# Nanobody mutants at the surface of Arcanobacterium SecB

The target was the preprotein translocase subunit SecB from Arcanobacterium, or possibly one domain of it. The binding site comprised a β-strand edge, a neighbouring helix and nearby loops. All structures and binding outcomes here were computed rather than measured.

Target sequence: MTLDKIALEHVKVVKSGVENLIRSENVQIDQADKLNVETNISFYVPQAINNELLVDVEFLIKTQIANVNIHVRGIYHSEDDLSALPKDYDWESFLSGQVVSDVLPYVRVYVSQLCGMIDIPAIPLMLKDRETMPAGEGV

Starting nanobody: QVQLVETGGGLVQPGGSLRLSCTASGFNFGDNNMHWVRQAPGKGLEWLSGIQAGTNFRFYADSVKGRFTISRDNAKNTLYLQMNSLQPDDTAVYFCAKGDRPGTIRGIDYWGQGTQVTVSS

Modelled complex:
């Protein structure tokens, strides 16, 4: 059984937050300095219910000026009944490929909004590994 | 010769925390997917978490969602499992493992000796 004809229908934010690491009077982001961005992505085994698949993904973004955490839930719809999937189904390719590509644009928007709340420029999302094809420049 | 040595197990009260470590040798640690698997008394093996080489994408079983965190330090050839909010049914021998696939024990080719975690009041 494969995940043919599955499409993302909706993205929800389950939890989000931003921690400002700048002490407002003494920390300076020099134009010549590069922001070090560490992006950690965590996947949970998806929950399949009939023709829907719930996929939870957490982004933890650490920098010198802020930490951002975003937990999103992708709600996917399949033309096939997903109850036939085995309990040990191999989710790796779907999660690290299609799911990342689908949710990354939403997460970029959310990061920008959270950074705006603490009056800093949007932190670019960057993927570390070439095997995880970046969705765009700067990620 | 591949070697995986787990440490950090022990006795802890319900609601407590432990951090497991696994020191690896005999292979290129940073190029390999690593996993944590457990076996409760009288039960089969249960895959808990994996971390993908390169990307460091982390994968978790539903049973440990929100409670366990996998990480690695490639400079020290060490895999970690931070376990929070431990419950009695987390009592098991915990194994560090090297293998190709998250979410299944079928792709695991090397195992450590395991470390006992006991959650009891």
């Amino acid at each position: 059984m494969t995940l043919d004809k599955i499409a993302l229908e909706h993205v929800k934010v389950v939890k989000s937050g931003v921690e400002n690491l700048i002490r407002s009077e003494n920390v300076q982001i020099d134009q010549a300095d590069k922001l070090n961005v560490e992006t950690n992505i965590s996947f949970y085994v998806p929950q399949a219910i009939n023709n829907e698949l719930l996929v939870d993904v957490e982004f933890l973004i650490k920098t010198q000026i802020a930490n951002v955490n975003i937990h999103v839930r992708g709600i996917y719809h399949s033309e096939d009944d997903l109850s036939a999937l085995p309990k040990d189904y191999d989710w790796e390719s779907f999660l690290s490929g299609q799911v990342v590509s689908d949710v990354l644009p939403y997460v970029r928007v959310y990061v920008s909004q959270l950074c705006g709340m603490i009056d800093i420029p949007a932190i670019p999302l960057m993927l570390k590994d070439r095997e995880t094809m970046p969705a765009g420049e700067g990620v | 010769q591949v070697q995986l040595v787990e440490t950090g197990g022990g006795l802890v009260q319900p609601g407590g925390s432990l951090r497991l470590s696994c020191t690896a040798s005999g292979f290129n640690f940073g190029d390999n997917n690593m996993h944590w698997v457990r076996q409760a008394p009288g039960k089969g093996l249960e895959w808990l978490s994996g971390i993908q080489a390169g990307t460091n994408f982390r994968f978790y079983a539903d049973s440990v969602k929100g409670r366990f965190t996998i990480s690695r330090d490639n400079a020290k050839n060490t895999l970690y499992l931070q376990m929070n909010s431990l419950q009695p049914d987390d009592t098991a021998v915990y194994f560090c493992a090297k293998g190709d696939r998250p979410g299944t024990i079928r792709g695991i080719d090397y195992w450590g000796q395991g470390t006992q975690v006991t959650v009891s009041s």

Residues were numbered sequentially along each chain, not by an antibody scheme. In the starting model, binder Arg58 and Tyr60 paired backbone to backbone with target Ile41, Phe43 and Val45. Binder Phe57 and Phe59, in CDR2, lay against the strand and helix, while CDR3 reached the target's acidic Asp88, Asp90 and Glu92.

## 1. Arg58 to His and Phe59 to Leu

Binder Arg58 hydrogen-bonded to target Asn40 and touched Ser42, while binder Phe59 rested against target Phe43, Glu92 and Leu95. The mutant was predicted to bind far more loosely than the start and was dropped. It could not be placed reliably, leaving the cause unresolved.

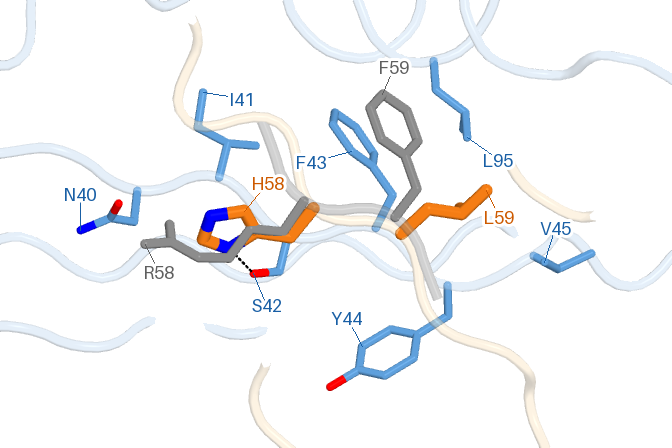
Arg58 to His and Phe59 to Leu (old side chains gray, new orange) beside target Asn40, Ser42, Phe43 and Leu95 (blue). In every panel, a dashed line is a polar contact in that particular model; some don't hold up in repeat predictions, and the text doesn't count them.

## 2. Arg58 to Met and Asp100 to His

Binder Arg58, beside target Asn40, changed together with CDR3's Asp100, which grazed target Glu92. The pair neither helped nor hurt predicted binding and was not kept. Met58 preserved the backbone pairing without the hydrogen bond to Asn40, suggesting that bond was dispensable. His100 made no lasting contact, and binder Arg101 stopped packing against target Asp90.

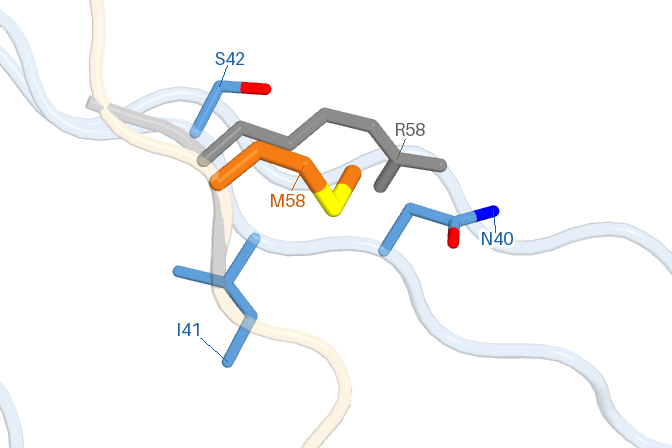
Arg58 to Met beside target Asn40, Ile41 and Ser42.

## 3. Phe59 to Arg and Asp100 to Thr

Binder Phe59 spanned target Phe43 and Leu95, whereas binder Asp100 was peripheral. The mutations appeared to hurt modelled binding severely and were discarded. No dependable pose emerged, plausibly because a charge suited this hydrophobic patch poorly.

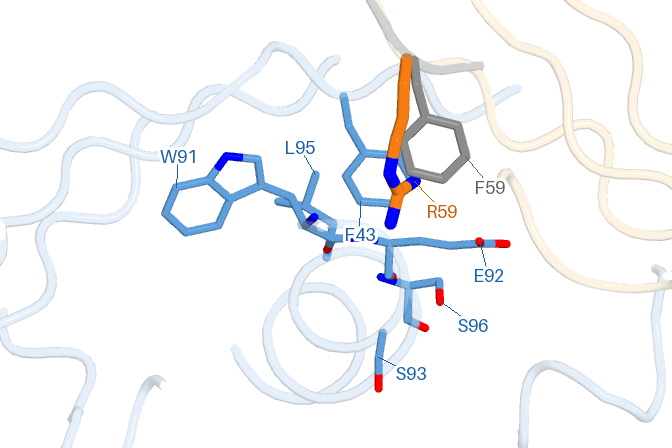
Phe59 to Arg, overlaid on the earlier design's pose, near target Phe43, Glu92 and Leu95.

## 4. Gly54 to Lys and Arg58 to Leu

In CDR2, Gly54 had no stable partner, and Arg58 lay across target Asn40 and Ser42. Predicted binding was indistinguishable from that of the start, which was retained. Lys54 only brushed target Glu131. Leu58 kept the backbone pairing and touched Ser42, again suggesting that arginine was unnecessary.

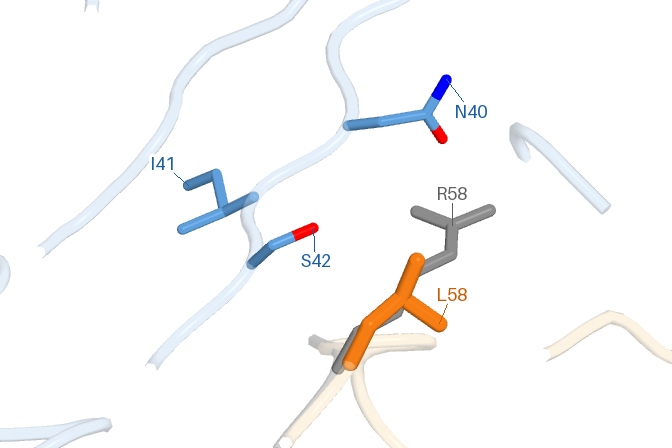
Arg58 to Leu beside target Asn40, Ile41 and Ser42.

## 5. Asn56 to Asp

Asn56, in CDR2, made only glancing contact with target Ile41. The mutation left computed binding about the same and was not adopted. The new aspartate formed a salt bridge with target Lys128, perhaps offset by the cost of stripping water from both charges.

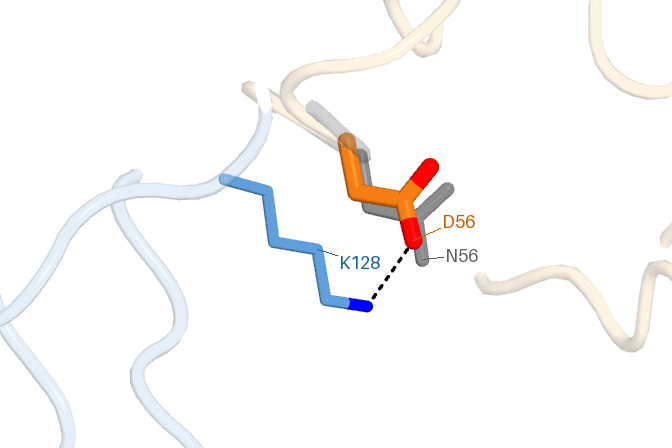
Asn56 to Asp beside target Lys128.

## 6. Phe59 to Arg and Arg101 to Tyr

Binder Phe59 covered target Phe43 and Leu95, and CDR3's Arg101 formed a salt bridge with target Asp90. The mutant seemed far weaker in the prediction and was rejected. Its pose was uncertain, as with both earlier Phe59 mutants, implicating loss of the ring without isolating it.

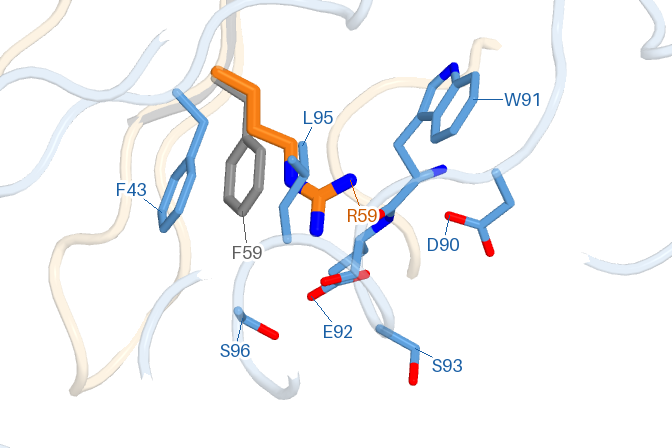
Phe59 to Arg, overlaid on the earlier design's pose, near target Phe43, Asp90 and Leu95.

## 7. Asn56 to Gln and Phe57 to Leu

Binder Asn56 grazed target Ile41, while binder Phe57 nestled among target Ile41, Phe43, Ser96 and Val100. The mutant was predicted to be looser than the start and was set aside. Gln56 merely skimmed the strand, and Leu57 fell short of Val100. Reduced packing may have contributed, although either mutation could have been responsible.

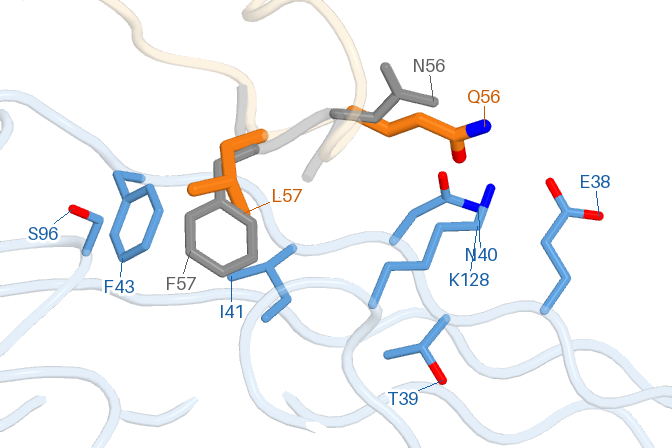
Asn56 to Gln and Phe57 to Leu near target Thr39, Ile41, Phe43 and Ser96.

## 8. Gly54 to Lys, Arg58 to Glu and Pro102 to His

Binder Gly54 lacked a steady contact, Arg58 hydrogen-bonded to target Asn40, and CDR3's Pro102 leaned on target Glu92. The combination hurt predicted binding and was dropped. Lys54 found no partner, Glu58 hydrogen-bonded to target Ser42, and His102 still touched Glu92. A negative charge may have been unfavorable against this acidic target.

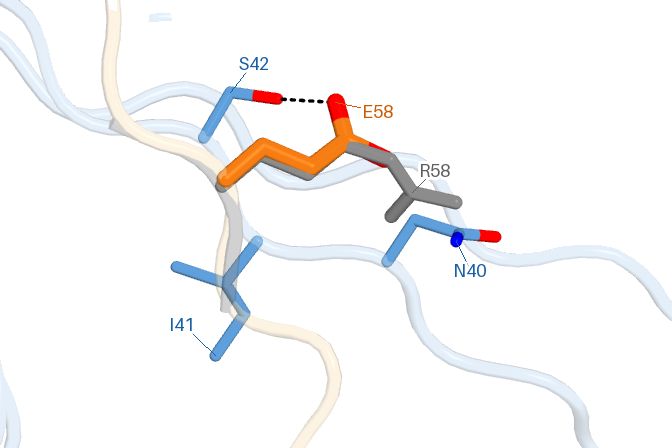
Arg58 to Glu beside target Asn40, Ile41 and Ser42.

## 9. Thr55 to Asn, Arg58 to Asp and Gly103 to Asn

Thr55 (CDR2) and Gly103 (CDR3) lightly touched target Thr132 and Asp88, respectively, while binder Arg58 paired with the strand. Modelled binding appeared to suffer greatly, so the start remained the best design so far.

Asn55 made no lasting contact, but Asp58 kept the pairing, and binder Asn103 and Asn56 gained hydrogen bonds to target Asp90 and Asn40. These contacts did not explain the loss, though aspartate's charge and low strand propensity might.

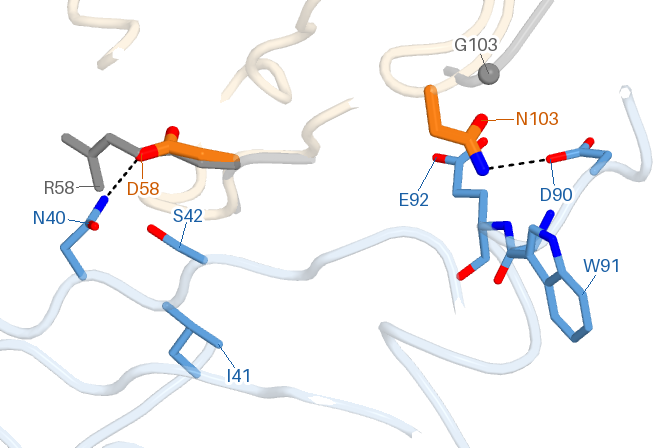
Arg58 to Asp and Gly103 to Asn near target Asn40, Ser42, Asp90 and Glu92.

## 10. Arg58 to Gly and Arg101 to Lys

These binder arginines engaged target Asn40 and Asp90, respectively. The mutant was predicted to bind more loosely and was not kept. Gly58 retained only its backbone bonds, and Lys101 lost the salt bridge. That loss, or glycine's flexibility within a strand, could account for the decline.

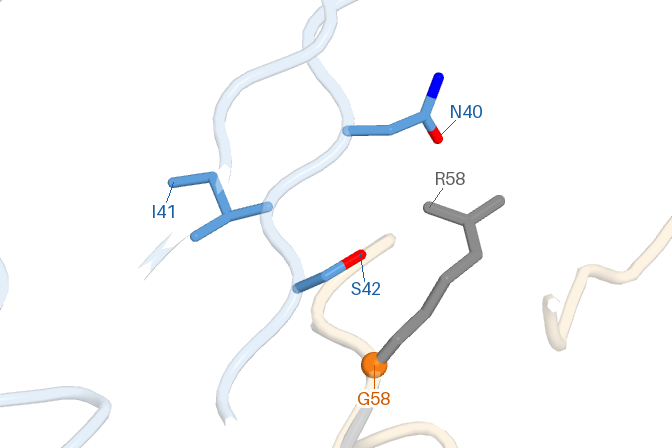
Arg58 to Gly beside target Asn40, Ile41 and Ser42.

## 11. Gln52 to Lys, Thr55 to Ser and Arg58 to Leu

In CDR2, Gln52 hydrogen-bonded to target Glu92, Thr55 grazed target Thr132, and Arg58 contacted target Asn40 and Ser42. Together the mutations helped predicted binding, and all were carried forward.

Lys52 formed a salt bridge with Glu92, Ser55 had no steady partner, and Leu58 kept the strand pairing, which now extended to binder Asn56 and target Ile41. Since Leu58 had appeared in the neutral fourth mutant, the new charge pair was a likelier contributor.

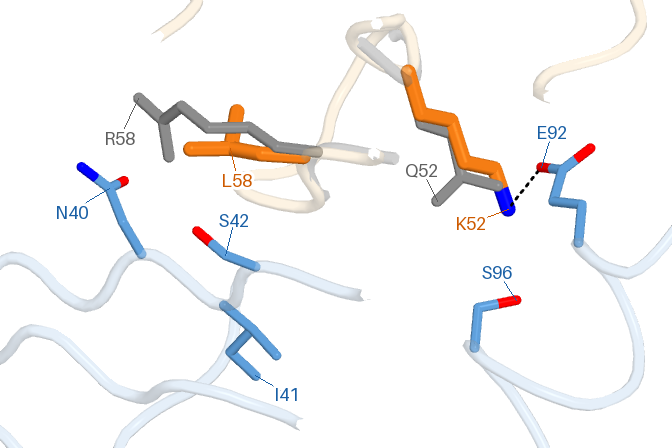
Gln52 to Lys and Arg58 to Leu near target Glu92, Asn40 and Ser42.

## 12. Asn56 to Leu

Besides pairing with target Ile41, binder Asn56 now hydrogen-bonded to the backbone of target Thr39 and touched Asn40 and Lys128. The mutation seemed to improve computed binding and gave the best design so far.

The pose shifted. Leu56 kept the pairing and packed against target Thr39, Ile41 and Leu127, while binder Ser55 gained a backbone hydrogen bond to target Asn40. Burial of nonpolar surface probably explained the benefit.

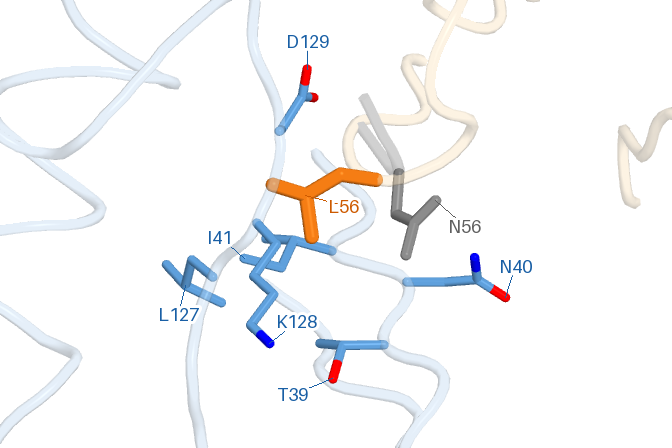
Asn56 to Leu among target Thr39, Ile41 and Leu127.

## 13. Phe57 to Leu and Arg106 to Lys

Binder Phe57 touched target Ile41, Phe43 and Ser96, and CDR3's Arg106 formed a salt bridge with target Asp88. Predicted binding was comparable to that of the best design so far, which was retained.

Leu57 lost Ser96, Lys106 kept the bridge and packed against Asp88, and binder Lys65 gained packing against target Asp56. The contrast with the seventh mutant suggested that tolerance of Leu57 depended on context.

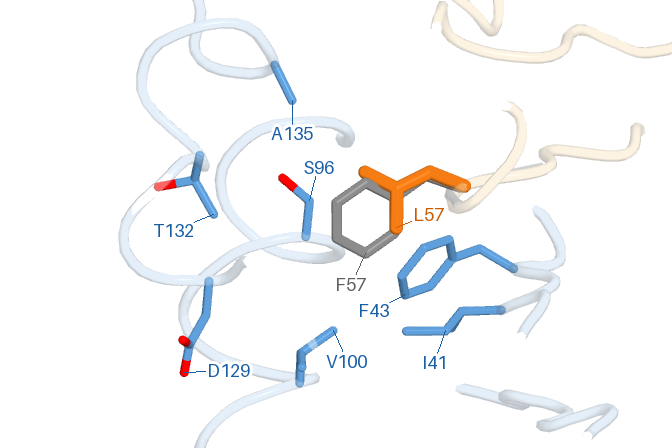
Phe57 to Leu near target Ile41, Phe43, Ser96 and Val100.

## 14. Lys52 to His and Phe57 to Ile

Binder Lys52 paired with the charge of target Glu92, and binder Phe57 covered target Ile41, Phe43 and Ser96. The mutations sharply reduced predicted binding and were discarded. His52 offered a hydrogen bond in place of the salt bridge, and the β-branched Ile57 lost Ile41. Either or both could have mattered.

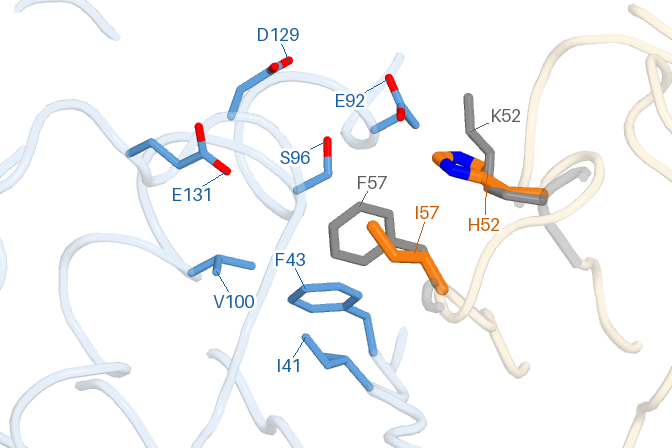
Lys52 to His and Phe57 to Ile near target Glu92, Ile41 and Phe43.

## 15. Ser55 to Thr and Gly103 to Met

Binder Ser55 made a backbone hydrogen bond to target Asn40, while binder Gly103 had no stable contact. The pair appeared to strengthen modelled binding and was kept.

Thr55 preserved that bond, and Met103 settled against target Trp91, Glu92 and Leu95, although binder Arg101 lost contacts with target Asp88 and Asp90. Added hydrophobic packing was the likely benefit, but methionine was not tested alone.

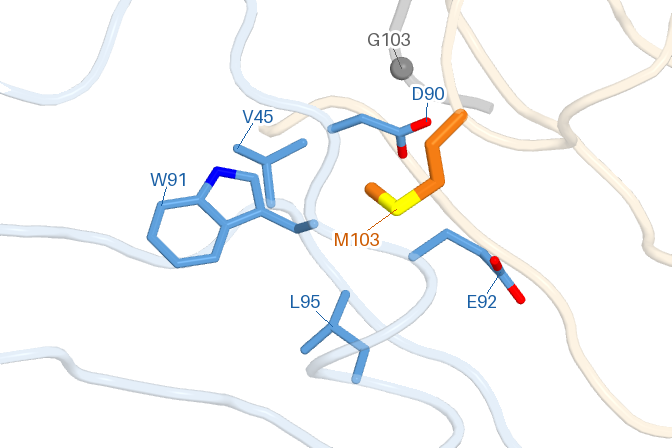
Gly103 to Met beside target Trp91, Glu92 and Leu95.

## Final design and target preferences

The fifteenth mutant was the best overall, with a confidently modelled interface and far better predicted binding than the start. It carried Gln52 to Lys, Asn56 to Leu, Arg58 to Leu and Gly103 to Met, with position 55 back at threonine.

Final sequence: QVQLVETGGGLVQPGGSLRLSCTASGFNFGDNNMHWVRQAPGKGLEWLSGIKAGTLFLFYADSVKGRFTISRDNAKNTLYLQMNSLQPDDTAVYFCAKGDRPMTIRGIDYWGQGTQVTVSS

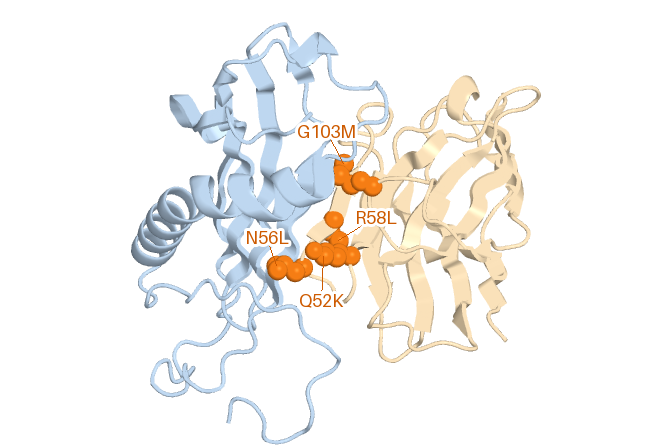
The final complex, with the target pale blue, the binder pale orange and side chains differing from the start as orange spheres.

The predictions favored backbone pairing with the target strand through binder positions 56, 58 and 60, surrounded by hydrophobic packing from Leu56, Phe57, Phe59 and Met103. Position 58 accepted arginine, methionine or leucine. Positive side chains suited the acidic rim, with lysine at 52 facing target Glu92 and arginine or lysine at 106 facing target Asp88. Framework Tyr60 and Lys65 both touched target Tyr44 but were never varied.

The predictions disfavored replacing Phe59, placing an acid or glycine at 58, and combining His52 with Ile57, although each of these cautions came from mutants carrying several changes.